The target is the C-terminal GST domain of rat hematopoietic prostaglandin D synthase.

Target sequence: TELEQCQVDAVVDTLDDFMSLFPWAEENQDLKERTFNDLLTRQAPHLLKDLDTYLGDKEWFIGNYVTWADFYWDICSTTLLVLKPDLLGIYPRLVSLRNKVQAIPAISAWILKRPQTKL

Starting nanobody, numbered sequentially rather than by an antibody scheme: QVQLQESGGGLVQPGSSLRLSCAASGFRHGIPAMHWVRQAPGKGPEWVSIISSKGDIVNYATSVKGRFSISRDNPSKTLYLQMNSLRPEDSAVYYCARYRLIIGDDGIIGQEIAYRGQGTQVTVSS

The two are predicted to dock like this:
């Protein structure tokens, strides 16, 4: 529905706004590390709390089926966990959502087939 | 139709102040996190500052920290860059910009400028 699409867009925009704060292309390594650390320790908990509250006891962020909001959460959180592996330690519902997205047959099959990427 | 228009540049002496403005329109769900970027002749773009969509998170390049201040007024859809203690090395065309995240197989792998305006020239000369 139009309401559900607006809700999907809101979750996606919230995630996108936060991920955009990271200076991915910053050449000054000291500034980059300090900025990443500040975002991960001071700012990410606010985002995660809001997302966890919004998800609540629901299976998916919006409606009764997977949407782009759930996929984008998986993409963003995958990157965040590389940066801070213990980030989701107190958010089991958000972790469960990741697991459900990754278990979708098309996604799961793709993950098993992709070549390993060196850093 | 995202449109960004910078203004407020000029020719000033070292130590002077300028305030740049950026009028933003066309974003579907309000104005997101935004950046100021500058480009001197013969050089690539240099990131200057970022401000979050709510304005509560800001950050600066080391070269301008303590001298420049980014702000926004969401009702008027305008961003600002207050530049104090200007130096000749600050001379550049200044752009307000929105970056796009690049998604790869392993999550986010980079960023690129998605939108910017025509820029406003700042020249600091004795």
């Amino acid at each position: 529905t139009e309401l559900e699409q607006c809700q999907v867009d809101a979750v996606v925009d919230t995630l996108d706004d936060f991920m955009s704060l990271f200076p991915w292309a910053e050449e000054n390594q000291d500034l980059k590390e300090r900025t990443f650390n500040d975002l991960l320790t001071r700012q990410a908990p606010h985002l995660l709390k809001d997302l966890d509250t919004y998800l609540g006891d629901k299976e998916w962020f919006i409606g009764n089926y997977v949407t782009w909001a759930d996929f984008y959460w998986d993409i963003c959180s995958t990157t965040l966990l590389v940066l801070k592996p213990d980030l989701l330690g107190i958010y089991p519902r958000l972790v469960s959502l990741r697991n459900k997205v990754q278990a979708i047959p098309a996604i799961s099959a793709w993950i098993l087939k992709r070549p390993q990427t060196k850093l | 139709q995202v449109q960004l228009q910078e203004s407020g540049g000029g020719l000033v002496q070292p130590g002077s102040s300028l305030r740049l403005s950026c009028a933003a329109s066309g974003f579907r769900h309000g104005i997101p996190a935004m950046h100021w970027v500058r480009q001197a002749p013969g050089k690539g773009p240099e990131w200057v500052s970022i401000i979050s969509s709510k304005g509560d998170i800001v950050n600066y390049a080391t070269s301008v920290k303590g001298r420049f201040s980014i702000s926004r007024d969401n009702p008027s859809k305008t961003l600002y860059l207050q530049m104090n203690s200007l130096r000749p090395e600050d001379s550049a065309v200044y752009y307000c910009a929105r970056y796009r995240l690049i998604i790869g197989d392993d999550g986010i792998i980079g960023q690129e400028i998605a939108y910017r305006g025509q820029g406003t020239q700042v020249t600091v000369s004795s």

All structures and outcomes here come from computed predictions of the interface, not from measurements.

Q: In the nanobody's CDR1, H29 rests against target D9 and the A33 backbone hydrogen-bonds to target D17. In CDR3, Q111 lies against target W24 and A25 and hydrogen-bonds to their backbone. What does H29E+A33W+Q111I do?

A: It is predicted to destabilize the complex, so the starting sequence remains the working design. The mutant has no reliable placement. An acid near target D9, a bulky tryptophan or the loss of glutamine's hydrogen bonds could each be responsible.

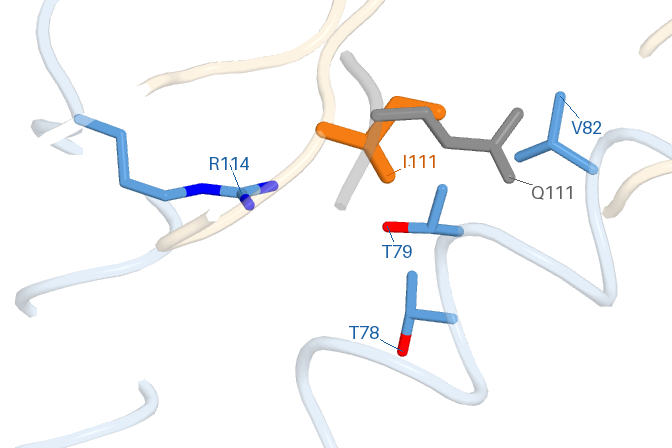
Q111I is shown near target T78, T79, V82 and R114, with the old binder overlaid on the new pose, the old side chain gray, the new one orange and target residues blue. Dashes in these pictures mark polar contacts in a single prediction; a bond that most other predictions lack is treated as absent in the text.

Q: CDR3 residue D106 only grazes target T78 and T79. How does D106Y fare?

A: The modelled interaction is essentially unchanged, and the mutation is not kept. Tyrosine grazes the same threonines. Elsewhere, binder R28 gains a salt bridge to target D9 and a hydrogen bond to target T117, while binder S52 loses its contact with target L21.

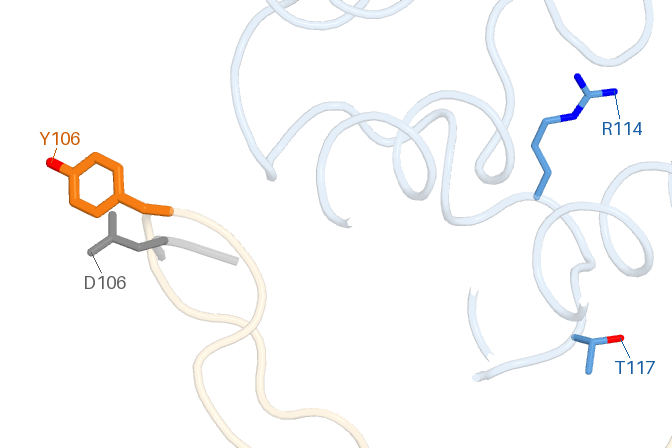
D106Y appears with target R114 and T117.

Q: Y99 in CDR3 has no consistent contact with the target. What follows from Y99L?

A: The mutant performs about the same in silico and is set aside. Its placement is uncertain, so contacts cannot explain the result.

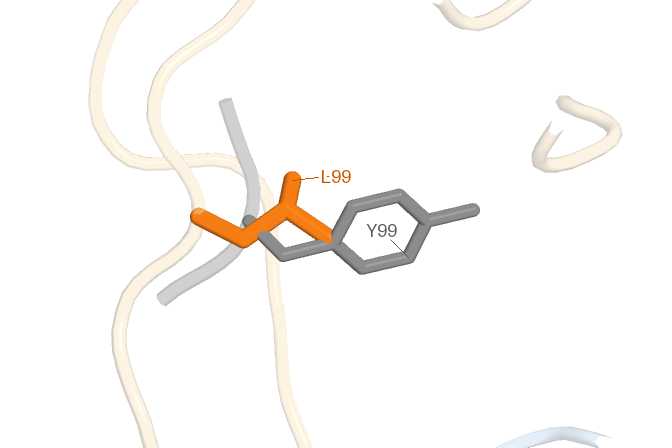
Y99L is shown with no target residue close enough to draw.

Q: In CDR3, D106 skims target T78 and T79, and G107 skims target I75 and T79. What about D106Y+G107D?

A: The pair slightly outperforms the working design in silico and replaces it. Binder Y106 now packs against target I75, I107, W110 and R114, while binder D107 makes only glancing contacts, including with target K118. Since D106Y alone is neutral, G107D seems to contribute, perhaps by reshaping the loop.

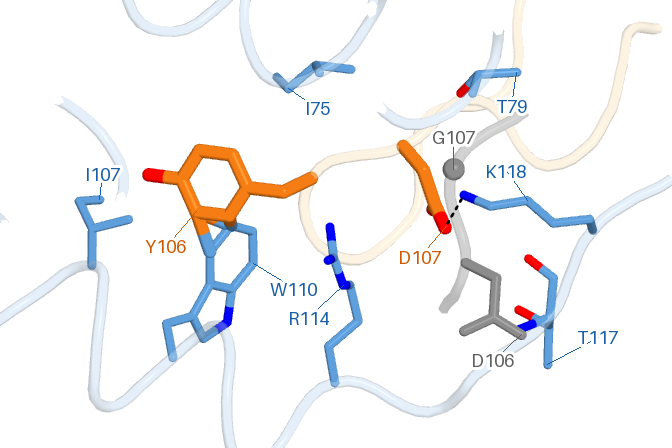
D106Y+G107D is overlaid near target I75, I107, W110, R114 and K118.

Q: Binder Y106 lies against target I75, I107, W110 and R114. What happens when Y106G removes its ring?

A: Predicted stability hardly moves, and tyrosine stays. Glycine only brushes target D74, I75 and T78. The ring may contribute little, or new contacts may compensate, such as a salt bridge from binder R28 to target D13.

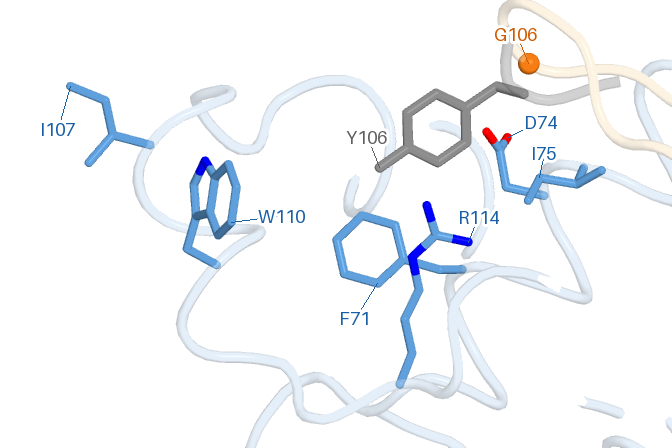
Y106G is seen beside target D74, I75, I107, W110 and R114.

Q: Next to that same tyrosine, binder D107 lightly touches target I75, T78, T79 and K118. How does Y106G+D107G compare?

A: It is about level in silico and is not adopted. Both glycines make faint contacts, and binder I109 picks up target L119. Neither of the removed side chains appears essential here.

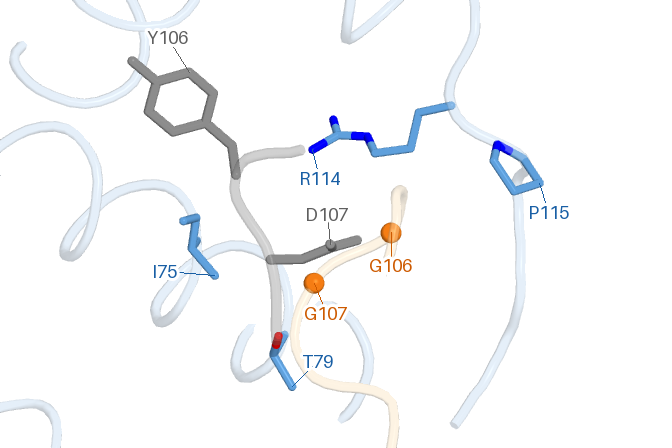
Y106G+D107G is overlaid near target I75, T79, R114 and P115.

Q: I109 in CDR3 makes no lasting target contact. What is the effect of I109T?

A: The modelled interaction gets far weaker, with no dependable binding geometry, so isoleucine is retained. Direct contacts do not explain this. The hydrophobic side chain may support the shape of CDR3.

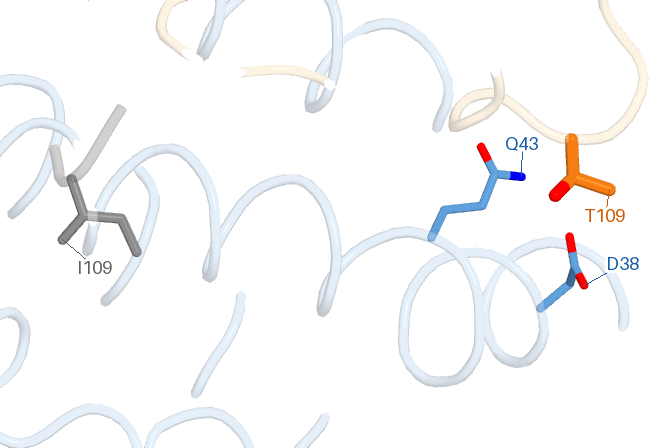
I109T is overlaid near target D38 and Q43.

Q: CDR2 residue I57 sits against target L21 and Q43. How does I57H do?

A: It underperforms in silico and is dropped. The mutant cannot be placed with confidence, but polar histidine is plausibly a poorer partner than isoleucine for the target's leucine.

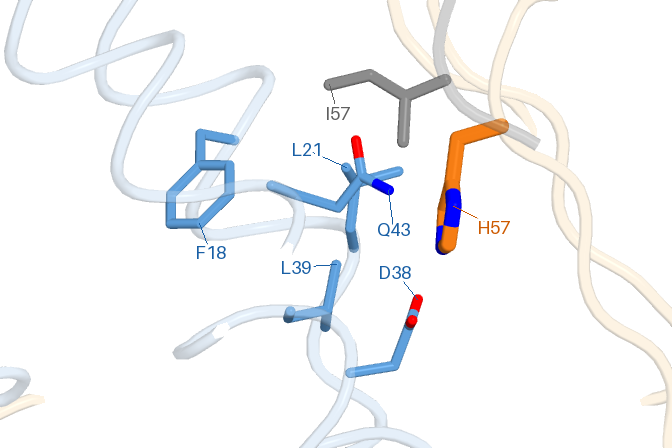
I57H appears among target F18, L21, L39 and Q43.

Q: S52, also in CDR2, contacts target L21. What does S52L change?

A: Predicted stability stays about the same, and serine remains. Leucine reaches target D17 as well as L21, but binder I57 loses target Q43. Gains and losses in packing may roughly cancel.

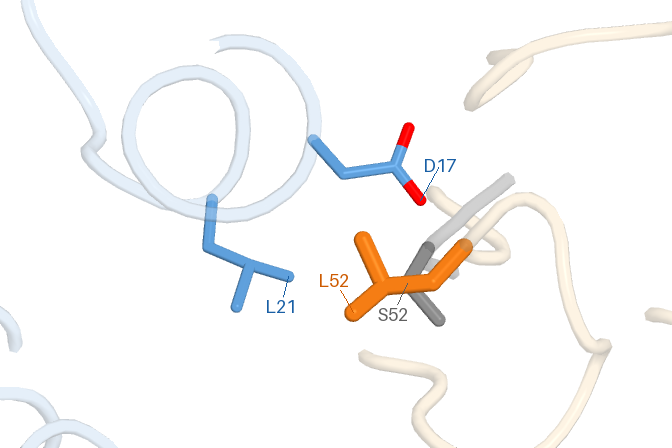
S52L is drawn with target D17 and L21.

Q: In CDR2, S53 hydrogen-bonds to target D17 through both backbone and side chain, and N59 just reaches target T35. In CDR3, Y106 covers target I75, I107, W110 and R114. What comes of S53N+N59K+Y106N?

A: This mutant is predicted to stabilize the complex and becomes the working design. Binder K59 lies along target T35 and L39 and forms a salt bridge with target D38. Binder N53 keeps the backbone bond, N106 makes only light contact, and framework T62 gains a hydrogen bond to target R34. Lysine's reach and charge are a likely source of the gain, though its effect is not isolated.

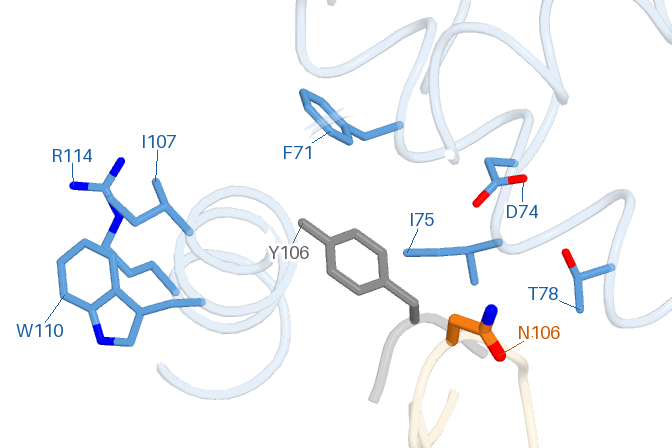
Y106N is shown with target D74, I75, T78, W110 and R114.

Q: Binder K59 pairs with target D38, binder D107 now rests on target T79, and binder Q111 bonds to the backbone of target W24 and A25. What does K59N+D107G+Q111K do?

A: It underperforms badly in silico, has no settled placement and is discarded. Losing the salt bridge and the glutamine amide could both matter, but the three mutations cannot be separated.

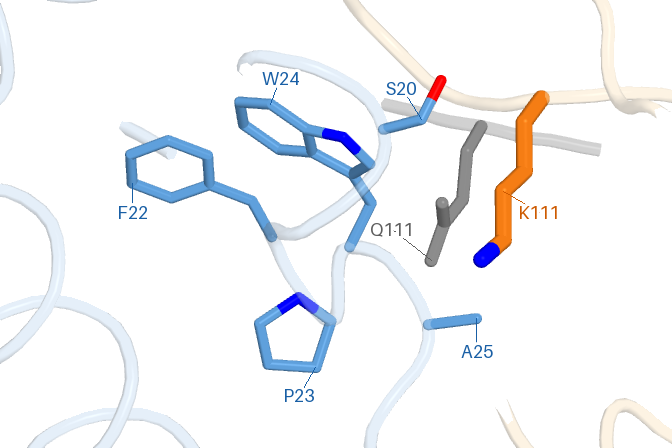
Q111K appears beside target S20, F22, P23, W24 and A25.

Q: Binder H29 leans on target D9, while binder Q111 holds target W24 and A25. How does H29R+Q111L fare?

A: The modelled interaction gets weaker, and neither mutation is kept. Binder R29 gains a salt bridge to target D13 and a hydrogen bond to the target C6 backbone. Binder L111 packs against target S20 and W24, but its side chain cannot hydrogen-bond. That loss, along with lost framework contacts to target L31 and R34, may outweigh what arginine adds.

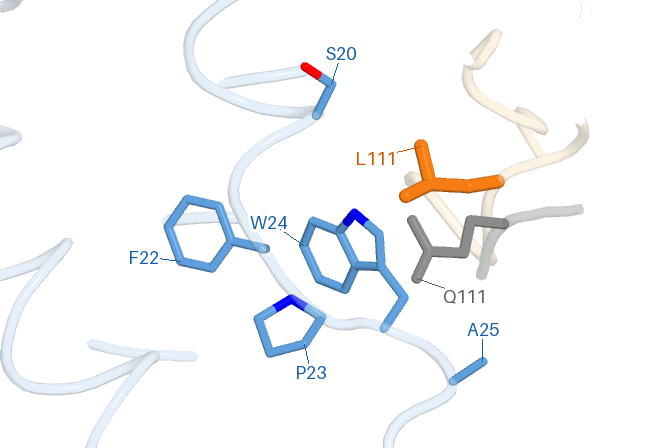
Q111L is drawn near target S20, W24 and A25.

Q: Binder I108 nestles against target M19, W24 and T79, with a backbone hydrogen bond to that threonine. Binder I51 and Y115 graze target L21 and L119, respectively. What results from I51F+I108H+Y115L?

A: The trio is predicted to destabilize the complex greatly and is rejected. No trustworthy pose emerges. Histidine in a largely hydrophobic site is one suspect, although the other mutations could disturb the nanobody's own packing.

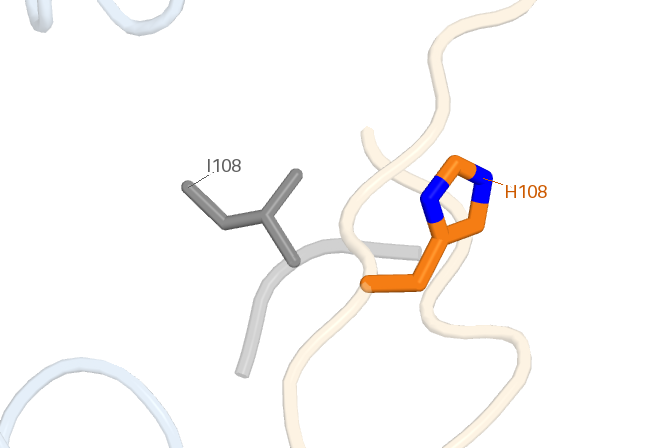
I108H is overlaid with no target residue near enough to draw.

Q: CDR3 residue I103 touches target I75. What does I103F bring?

A: The modelled interaction gets slightly stronger, and the mutation is carried forward. Phenylalanine keeps target I75 and adds target Y72, although binder R98 loses a hydrogen bond to target S20. The larger ring probably covers this hydrophobic patch more fully.

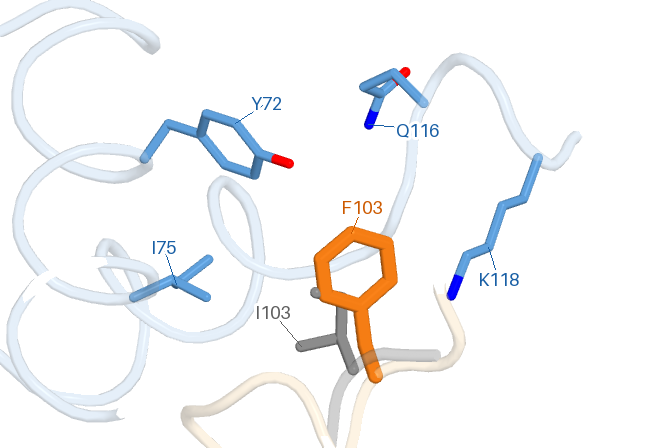
I103F is shown with target Y72, I75, Q116 and K118.

Q: G110 in CDR3 makes faint contact with target W24. How does G110I compare?

A: It underperforms by a wide margin in silico, so glycine stays. The binding geometry is unresolved. A branched side chain may crowd the tryptophan or prevent a backbone turn that glycine allows.

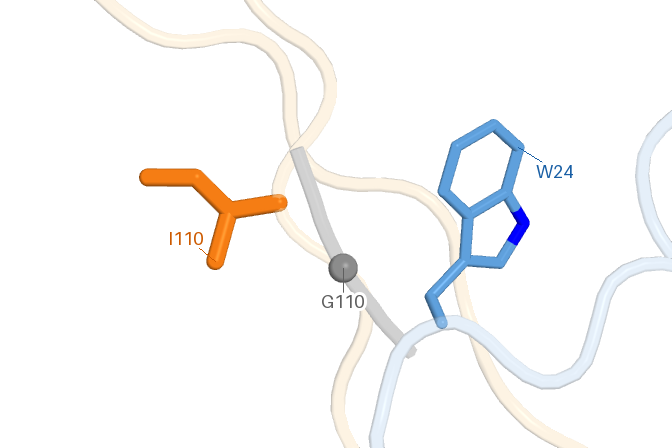
G110I appears next to target W24.

Q: Binder H29 now skims target D13, binder I57 presses on target L21 and Q43, and binder N106 brushes target I75, T78 and K113. What about H29R+I57Y+N106Y?

A: The modelled interaction gets much weaker, without a clear pose, and the working design stands. Tyrosine is tolerated at binder position 106 in earlier designs, and I57H also loses ground, so I57Y is a plausible cause. However, H29R also occurs in another losing mutant.

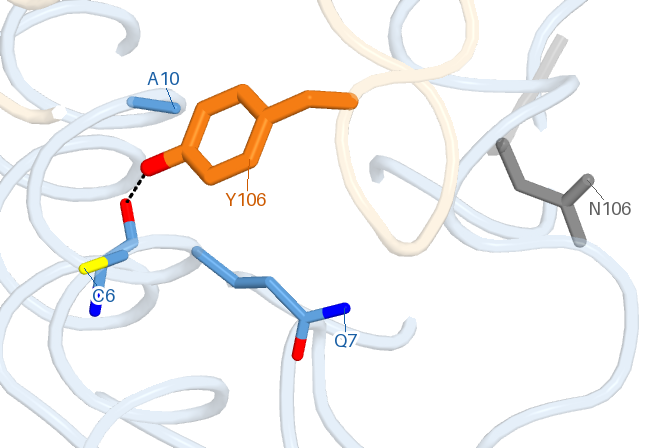
N106Y is overlaid near target C6, Q7 and A10.

Q: Binder S52 still lies against target L21. What is the effect of S52Y?

A: It is predicted to destabilize the complex severely and is not kept. Its contacts cannot be assigned reliably. Since leucine is tolerated here in an earlier design, the trouble may be tyrosine's longer, rigid shape.

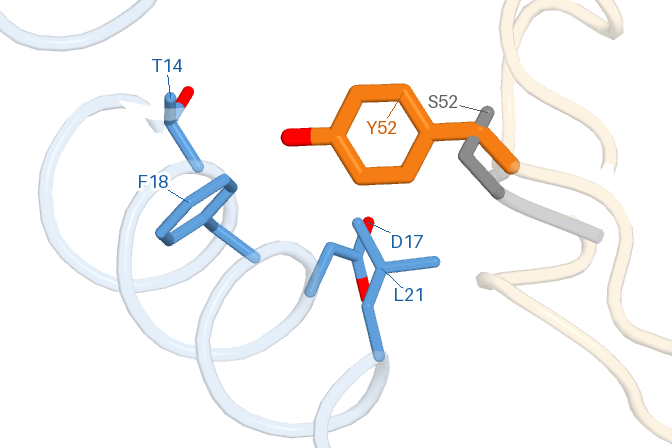
S52Y is drawn among target T14, D17, F18 and L21.

Q: Binder K59 spans target T35 and L39 and makes a salt bridge with target D38. How does K59Y do?

A: It outperforms the working design in silico and takes its place. Tyrosine packs against all three residues and hydrogen-bonds to target D38. Broad packing with a polar tip apparently suits this helix, with no need for a positive charge.

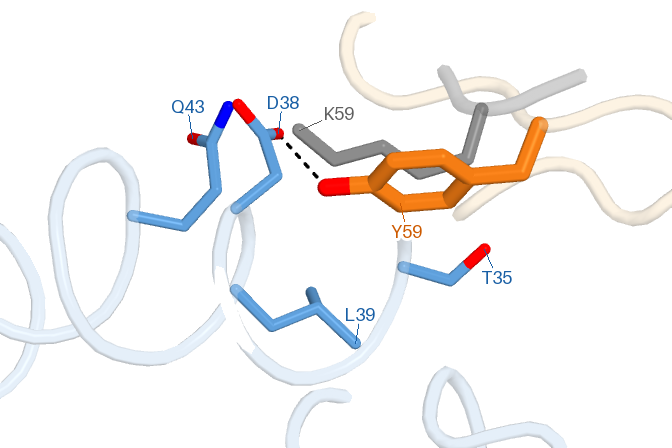
K59Y appears with target T35, D38, L39 and Q43.

Q: P32 in CDR1 just reaches target D17, and I51 in CDR2 just reaches target L21. What follows from P32D+I51G?

A: The modelled interaction gets far weaker, leaving the placement in doubt, and the pair is dropped. Aspartate may repel target D17, while losing proline's rigidity or isoleucine's bulk may loosen the loops.

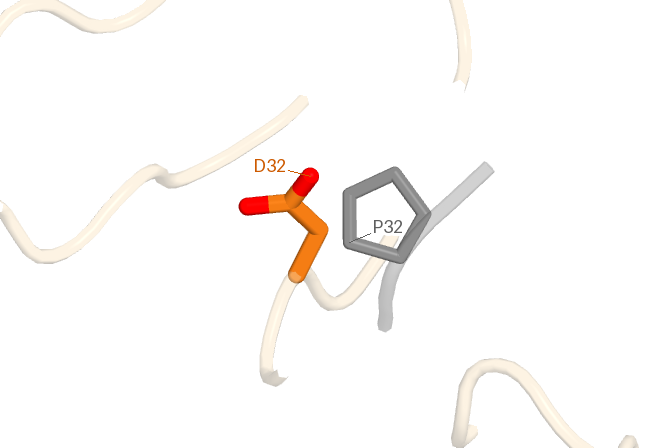
P32D is overlaid with no target residue within drawing range.

The best design carries S53N+N59Y+I103F+D106N+G107D relative to the start, which it far outperforms in silico. Its interface is predicted with moderate confidence.

Final sequence: QVQLQESGGGLVQPGSSLRLSCAASGFRHGIPAMHWVRQAPGKGPEWVSIISNKGDIVYYATSVKGRFSISRDNPSKTLYLQMNSLRPEDSAVYYCARYRLIFGDNDIIGQEIAYRGQGTQVTVSS

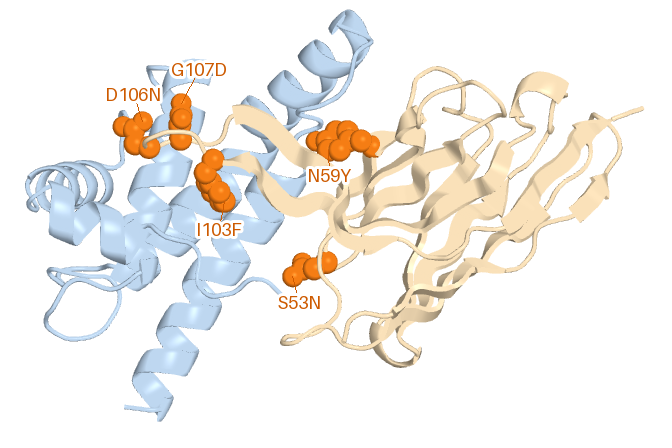
The final complex shows the target in pale blue and the binder in pale orange, with side chains that differ from the start as orange spheres.

Against this target, the predictions favor hydrophobic packing supported by well-placed polar groups. In CDR2, that means isoleucines at 50 and 57 against target L21, a modest side chain at 52, and tyrosine at 59 against target T35, D38 and L39. In CDR3, it means aliphatic L101 and I108 on target M19, with the latter also reaching target W24 and T79, and a slight preference for phenylalanine at 103 against target Y72 and I75. Binder R98 supplies a salt bridge to target D16, and binder Q111 an amide for the backbone of target W24 and A25. Binder position 106 accepts varied side chains.

The predictions disfavor tyrosine at binder position 52, histidine at 57, threonine at 109 and isoleucine at 110, even though the last two positions have little contact with the target. Replacing binder H29, P32, A33, I51, I108 or Q111 also looks risky, though that evidence comes only from combined mutations.